User: The target is the phosphocarrier protein HPr from Anaerovibrio.

Target sequence: MREENFTIINAQGLHARPAGQIAKEARAFKSKITLSVAATGKNSDAKSLMGIMTLQAKKGTVLTVTADGPDEDAAIEKFGGMITSGFGED

Starting binder sequence: SYSVEEANKMLKVIFKVALGLLSKKNRKIVKKIKKKYEKGEIDALEGMAEVLKIVKEEMGEDIVKDILGFDFKNAKEILKKVLKKVKQ

A model of the two together, with the target as the first chain:
């Protein structure tokens, strides 16, 4: 199991487009991937678009990515990269 | 029976999600569906079914099930009717 924290940097946070990107990418992994916000205690399966949006993670929110499975290292690298790039948004 | 007000609220959420999620081509189609709904040419159930068929085609059925599984208050009958239409 791998777990790492990343800070949301894009202005709109985890709205429908980033949530859809995460949900789509998560389906390619064998690992169980969870997104959580320690400040609120909310969590979501990374395969759930609506669950991810419900996190309401705004710019500045610390998002914890937990991956447990055979490809957990690749999952952390992938989703960490998406978050730290601001999902390609300004 | 179902609440028309809740169906309208659900459709507004579904428009927002679909317009954020879909390709440029399919966003144009969803915008046309939205205009038909705003003109009263289709109701909320028809609008949801048309939009979710496009989401199913581009994103897959699992995304549609996830959207429909969202906690919409008093939505059970609405969801049954929409699922039936999406499968047609």
């Amino acid at each position: 199991m791998r777990e790492e924290n990343f800070t949301i940097i894009n202005a709109q946070g985890l709205h429908a487009r980033p949530a859809g990107q995460i949900a789509k990418e998560a389906r390619a992994f064998k690992s169980k991937i969870t997104l959580s916000v320690a400040a609120t205690g909310k969590n979501s399966d990374a395969k759930s678009l609506m669950g991810i949006m419900t996190l309401q993670a705004k710019k500045g929110t610390v998002l914890t990515v937990t991956a447990d499975g055979p490809d957990e290292d690749a999952a952390i690298e992938k989703f960490g990269g998406m978050i730290t790039s601001g999902f390609g948004e300004d | 029976s179902y609440s028309v007000e809740e169906a309208n609220k659900m459709l507004k959420v579904i428009f927002k999600v679909a317009l954020g999620l879909l390709s440029k081509k399919n966003r144009k189609i969803v915008k046309k569906i939205k205009k038909k709904y705003e003109k009263g040419e289709i109701d909320a159930l028809e609008g949801m079914a048309e939009v979710l068929k496009i989401v199913k085609e581009e994103m897959g059925e699992d995304i549609v099930k996830d959207i429909l599984g969202f906690d919409f208050k008093n939505a059970k009958e609405i969801l049954k009717k929409v699922l039936k239409k999406v499968k047609q």

Reply: All structures and binding effects here are computed predictions, not experimental findings.

User: Binder F70, in a loop, rests against target M50. Is the F70L variant predicted to bind more strongly or more weakly than the starting design?

Reply: More weakly, and the model cannot place it confidently on the target. Leucine may fit against M50 less well than the broad aromatic ring. The starting design remains the incumbent.

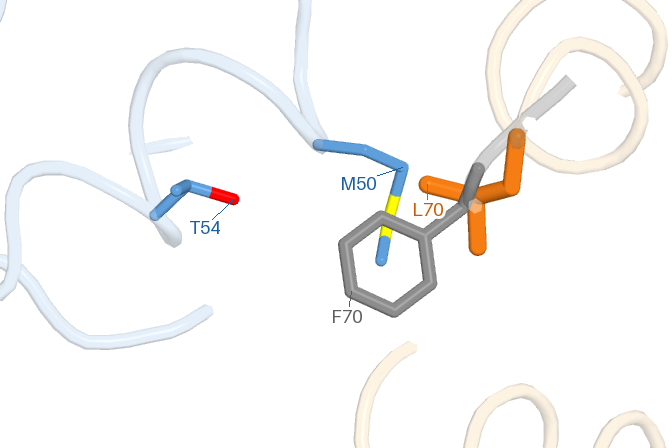
F70L near target M50 and T54, with the old side chain gray, the new one orange and target residues blue. These views use one predicted model apiece and draw its polar contacts as dashes; the text goes by what most predictions agree on, which may be fewer bonds.

User: Binder I63, in helix 4, grazes target A23, R27 and L49. Should I63D be avoided?

Reply: Yes, predicted binding drops, with no reliable pose. A charge beside A23 and L49 is probably costly to shield from water, even with R27 nearby.

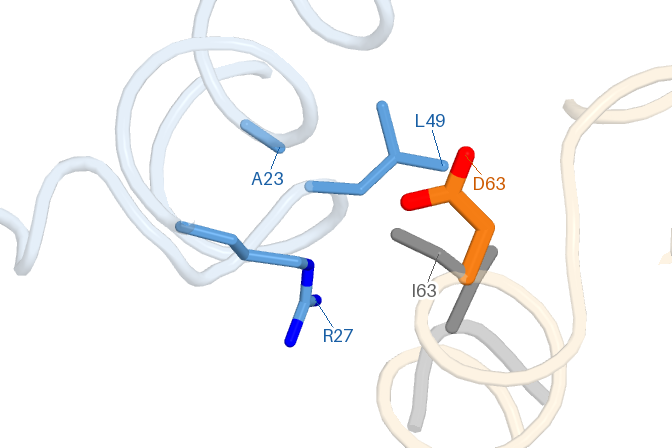
I63D with target A23, R27 and L49.

User: Binder V17, in helix 1, nestles against target M50 and M53. Is V17R likely to make the binder stickier?

Reply: No, likely less sticky, and its placement is uncertain. A long, charged arginine seems a poor match for two greasy methionines.

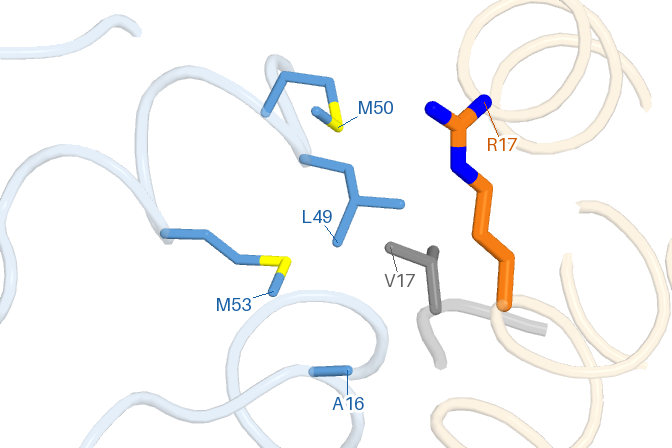
V17R with target A16, L49, M50 and M53.

User: Binder D66, in helix 4, lies against target S48 and M50, hydrogen bonding to S48 and the backbone of L49 and M50. Where does D66L land relative to the incumbent?

Reply: Below it in predicted binding, without a dependable pose. Leucine's side chain cannot hydrogen bond, so it probably leaves those polar groups without a partner.

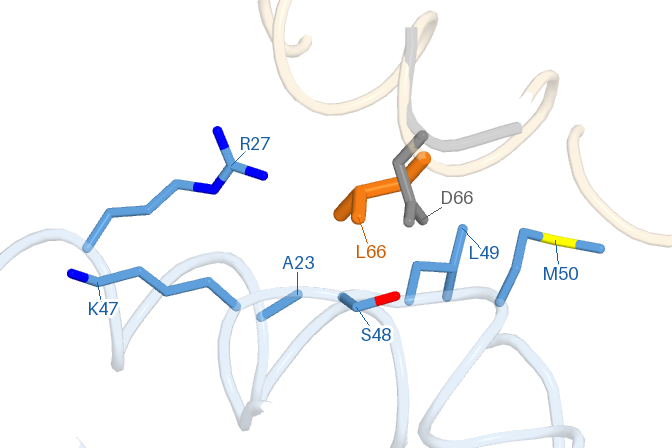
D66L laid onto the earlier design's pose, with target A23, R27, K47, S48, L49 and M50.

User: Binder L21 touches target G20, while binder D62 leans on target R27 and forms a salt bridge with it. Should I prioritize L21M with D62E?

Reply: No particular reason; predicted binding is about unchanged. M21 reaches target A16 and L49 instead, and E62 still touches R27 but loses the salt bridge. The effects may cancel, or both may be small. Neither substitution is kept.

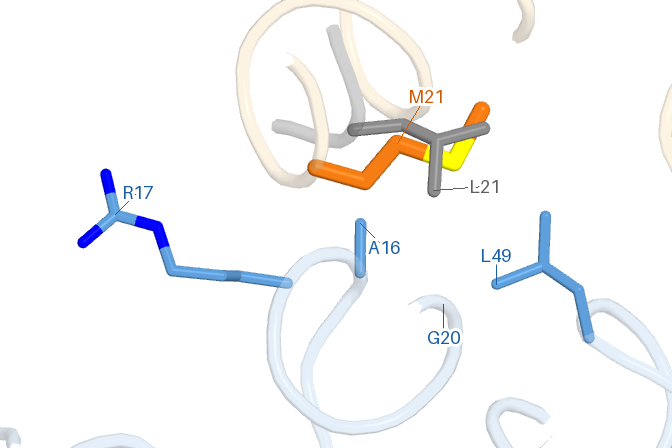
L21M with target A16, R17, G20 and L49.

User: Back at binder D66, which bonds to target S48 and the neighboring backbone, is D66Q a stronger or weaker binder than the incumbent?

Reply: Stronger, by prediction, and it becomes the incumbent. Q66 hydrogen bonds to the backbone of target K47 and L49. Elsewhere, target R17 gains a hydrogen bond from the backbone of binder L21 and a salt bridge with binder E58. Glutamine's longer amide both donates and accepts hydrogen bonds, which may let the binder settle more favorably.

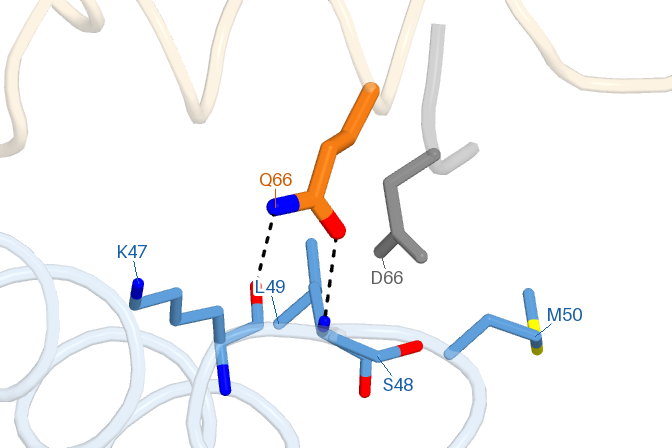
D66Q with target K47, S48, L49 and M50.

User: Binder G20 makes a backbone-to-backbone hydrogen bond with target R17, and binder K87, in helix 5, has no lasting target contact. Should G20Q with K87L be avoided?

Reply: No, the pair boosts predicted binding and both carry forward. Q20 only brushes target H15, A16 and R17, and L87 makes no lasting contact. Replacing glycine might steady helix 1, but neither substitution can be credited alone.

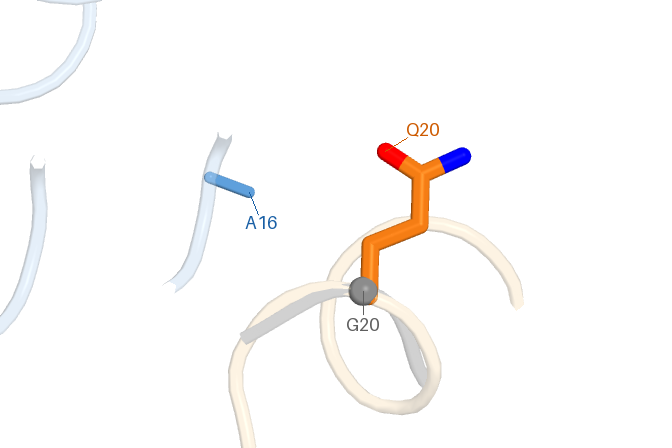
G20Q with target A16.

User: Binder M59 sits against target G20, and binder D62 pairs with target R27. Is M59D with D62W likely to make the binder stickier?

Reply: No, likely far less sticky, with no trustworthy pose. Aspartate puts charge into a close nonpolar contact, while tryptophan swaps a salt bridge for bulk. Either could be responsible.

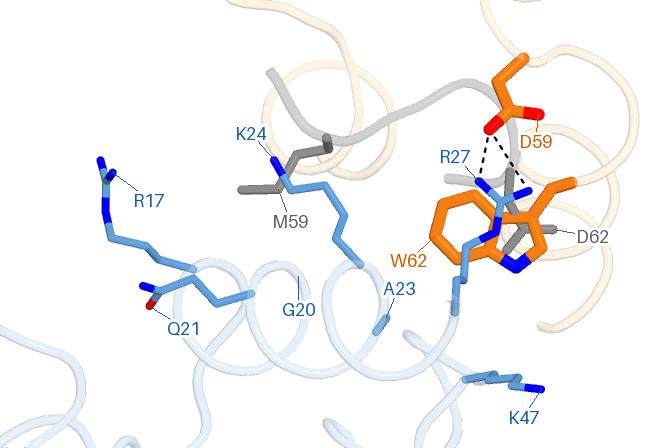
M59D and D62W with target R17, G20, Q21, A23, K24, R27 and K47.

User: Binder S23, in a loop, just skims target R17. Where does S23D land relative to the incumbent?

Reply: On par in the predictions, so it is not kept. D23 also only skims R17, suggesting that an opposite charge adds little without a well-placed pairing.

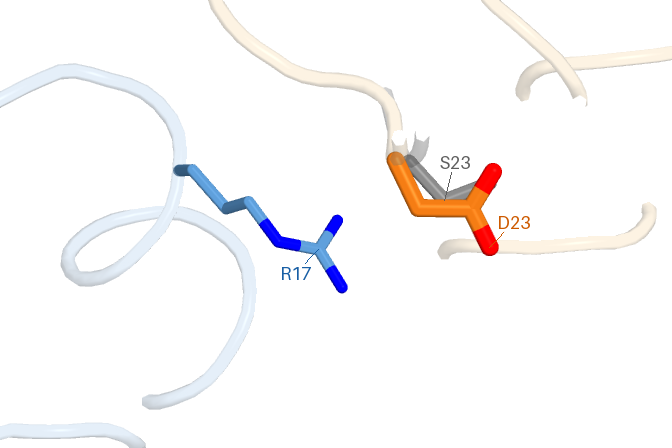
S23D with target R17.

User: Binder D62 holds its salt bridge to target R27, and binder I63 now presses against target L49. Should I prioritize D62E with I63V?

Reply: No, deprioritize it; predicted binding falls sharply and the pose becomes uncertain. Glutamate may misalign the salt bridge, and the smaller valine may leave a gap beside L49. D62E was tolerated earlier, which points toward I63V, but its partner substitution and background were different then.

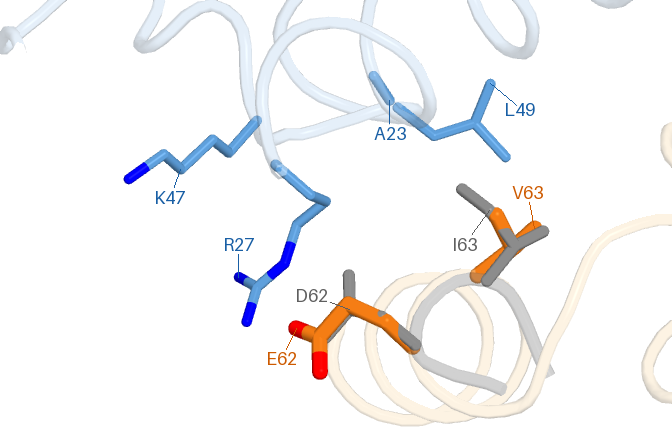
D62E and I63V with target A23, R27, K47 and L49.

User: Binder E61, in helix 4, makes no persistent contact with the target. Is E61L stronger or weaker than the incumbent?

Reply: Stronger in the model, making it the new incumbent. L61 has no persistent target contact either, so the contacts do not explain the gain.

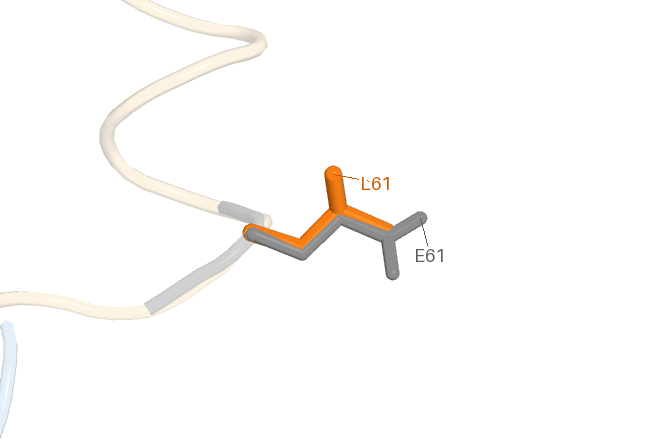
E61L, with no target residue close enough to be drawn.

User: Binder F70 rests on target M50, while binder L79, in helix 5, has no regular target contact. Should F70M with L79V be avoided?

Reply: No, predicted binding rises, and both join the incumbent. Neither new residue holds a target contact, so the cause is unclear and the credit cannot be divided. The ring against M50 appears dispensable here, so its loss alone may not explain F70L.

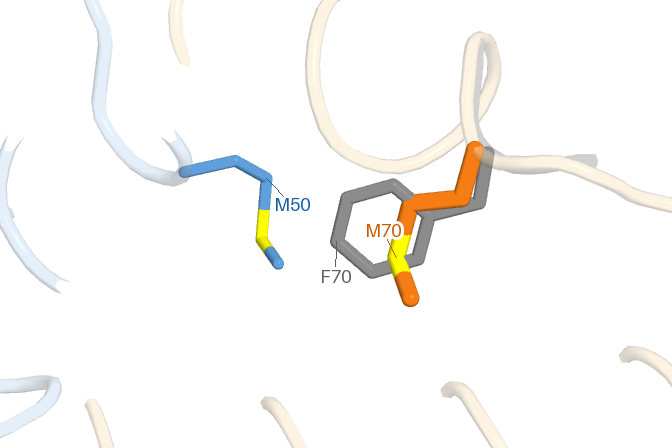
F70M with target M50.

User: Binder Q66 hydrogen bonds to the backbone of target K47 and L49. Is Q66F likely to make the binder stickier?

Reply: No, likely much less sticky, and no convincing pose emerges. Like leucine, phenylalanine offers that backbone no side-chain hydrogen bonds, and its ring may also crowd the site.

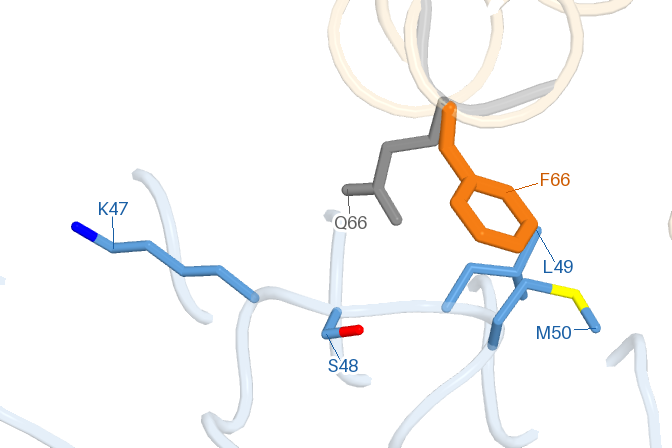
Q66F laid onto the earlier design's pose, with target K47, S48, L49 and M50.

User: Binder L22, in a loop, lightly touches target R17. Binder E58, in helix 3, has a salt bridge to R17 and a backbone hydrogen bond to target K24. Where does L22A with E58D land?

Reply: Below the incumbent in predicted binding. A22 and D58 keep those interactions, while binder L21 picks up target A16 and binder M59 picks up target R17 and Q21. Extra contacts need not mean a better fit, and these do not explain the drop.

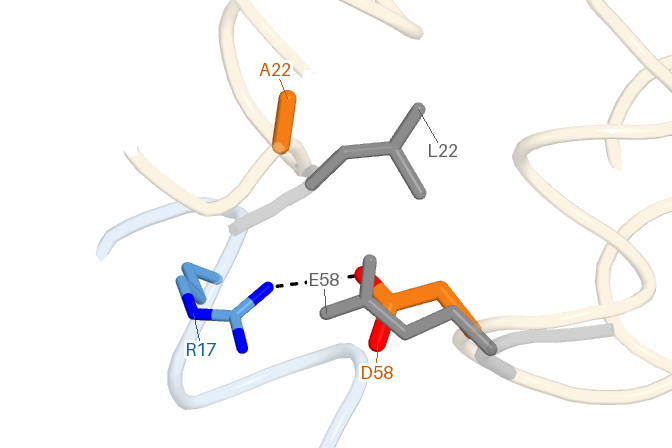
L22A and E58D with target R17.

User: Given binder L22's light touch on target R17, should I prioritize L22F?

Reply: No; predicted binding falls steeply, with no credible pose. The larger ring may crowd R17 or distort the binder's loop.

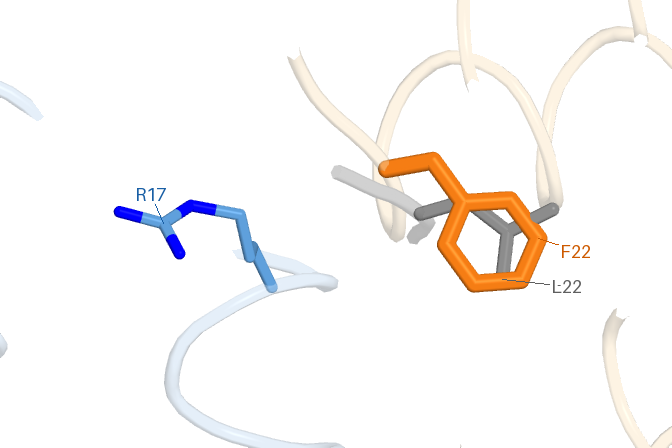
L22F with target R17.

User: Binder E58 links to target R17 and K24. Is E58D alone stronger or weaker than the incumbent?

Reply: Predicted weaker. Both links survive, and binder M59 again gains contact with target R17 and Q21. The shorter acid may pull the binder into a less comfortable position. E58D could therefore account for the drop seen alongside L22A.

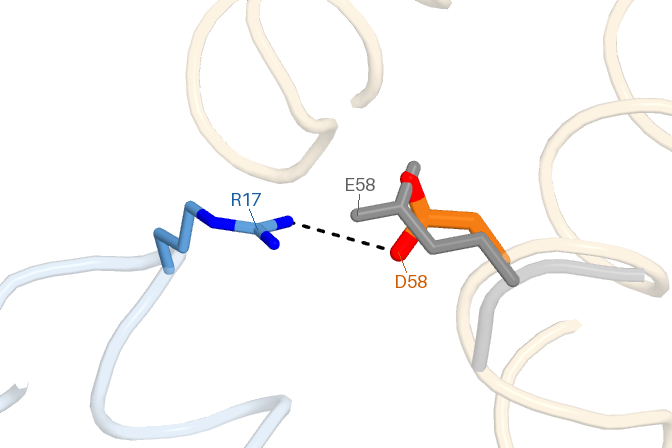
E58D with target R17.

User: Which design is best overall?

Reply: The one carrying G20Q, E61L, D66Q, F70M, L79V and K87L. It is predicted to bind far better than the start, with a confidently modelled interface.

Final binder sequence: SYSVEEANKMLKVIFKVALQLLSKKNRKIVKKIKKKYEKGEIDALEGMAEVLKIVKEEMGLDIVKQILGMDFKNAKEIVKKVLKKVLQ

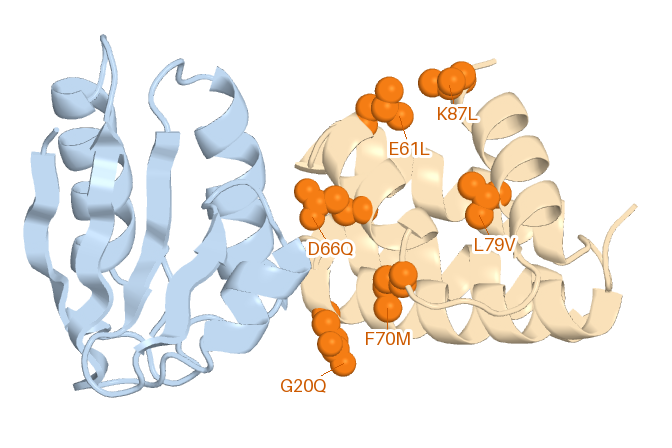
The final complex, with the target pale blue, the binder pale orange and side chains that differ from the start as orange spheres.

User: What does this target want from a binder?

Reply: The predictions favor acids facing its arginines: glutamate rather than aspartate at binder 58 for target R17, and aspartate at binder 62 for target R27, though glutamate there was tolerated in one pairing. The backbone of binder L21 also engages R17, and that of binder E58 engages target K24.

Binder 66 needs a hydrogen-bonding side chain, with glutamine the best tried, for the backbone of target K47 and L49. Nonpolar contacts complete the modelled interface: binder M59 against target G20, and binder I63 against target L49.

The predictions argue against arginine at binder 17, aspartate at 63, phenylalanine at 22, leucine at 70 and greasy side chains at 66. They also disfavor M59D with D62W, and D62E with I63V, as pairs.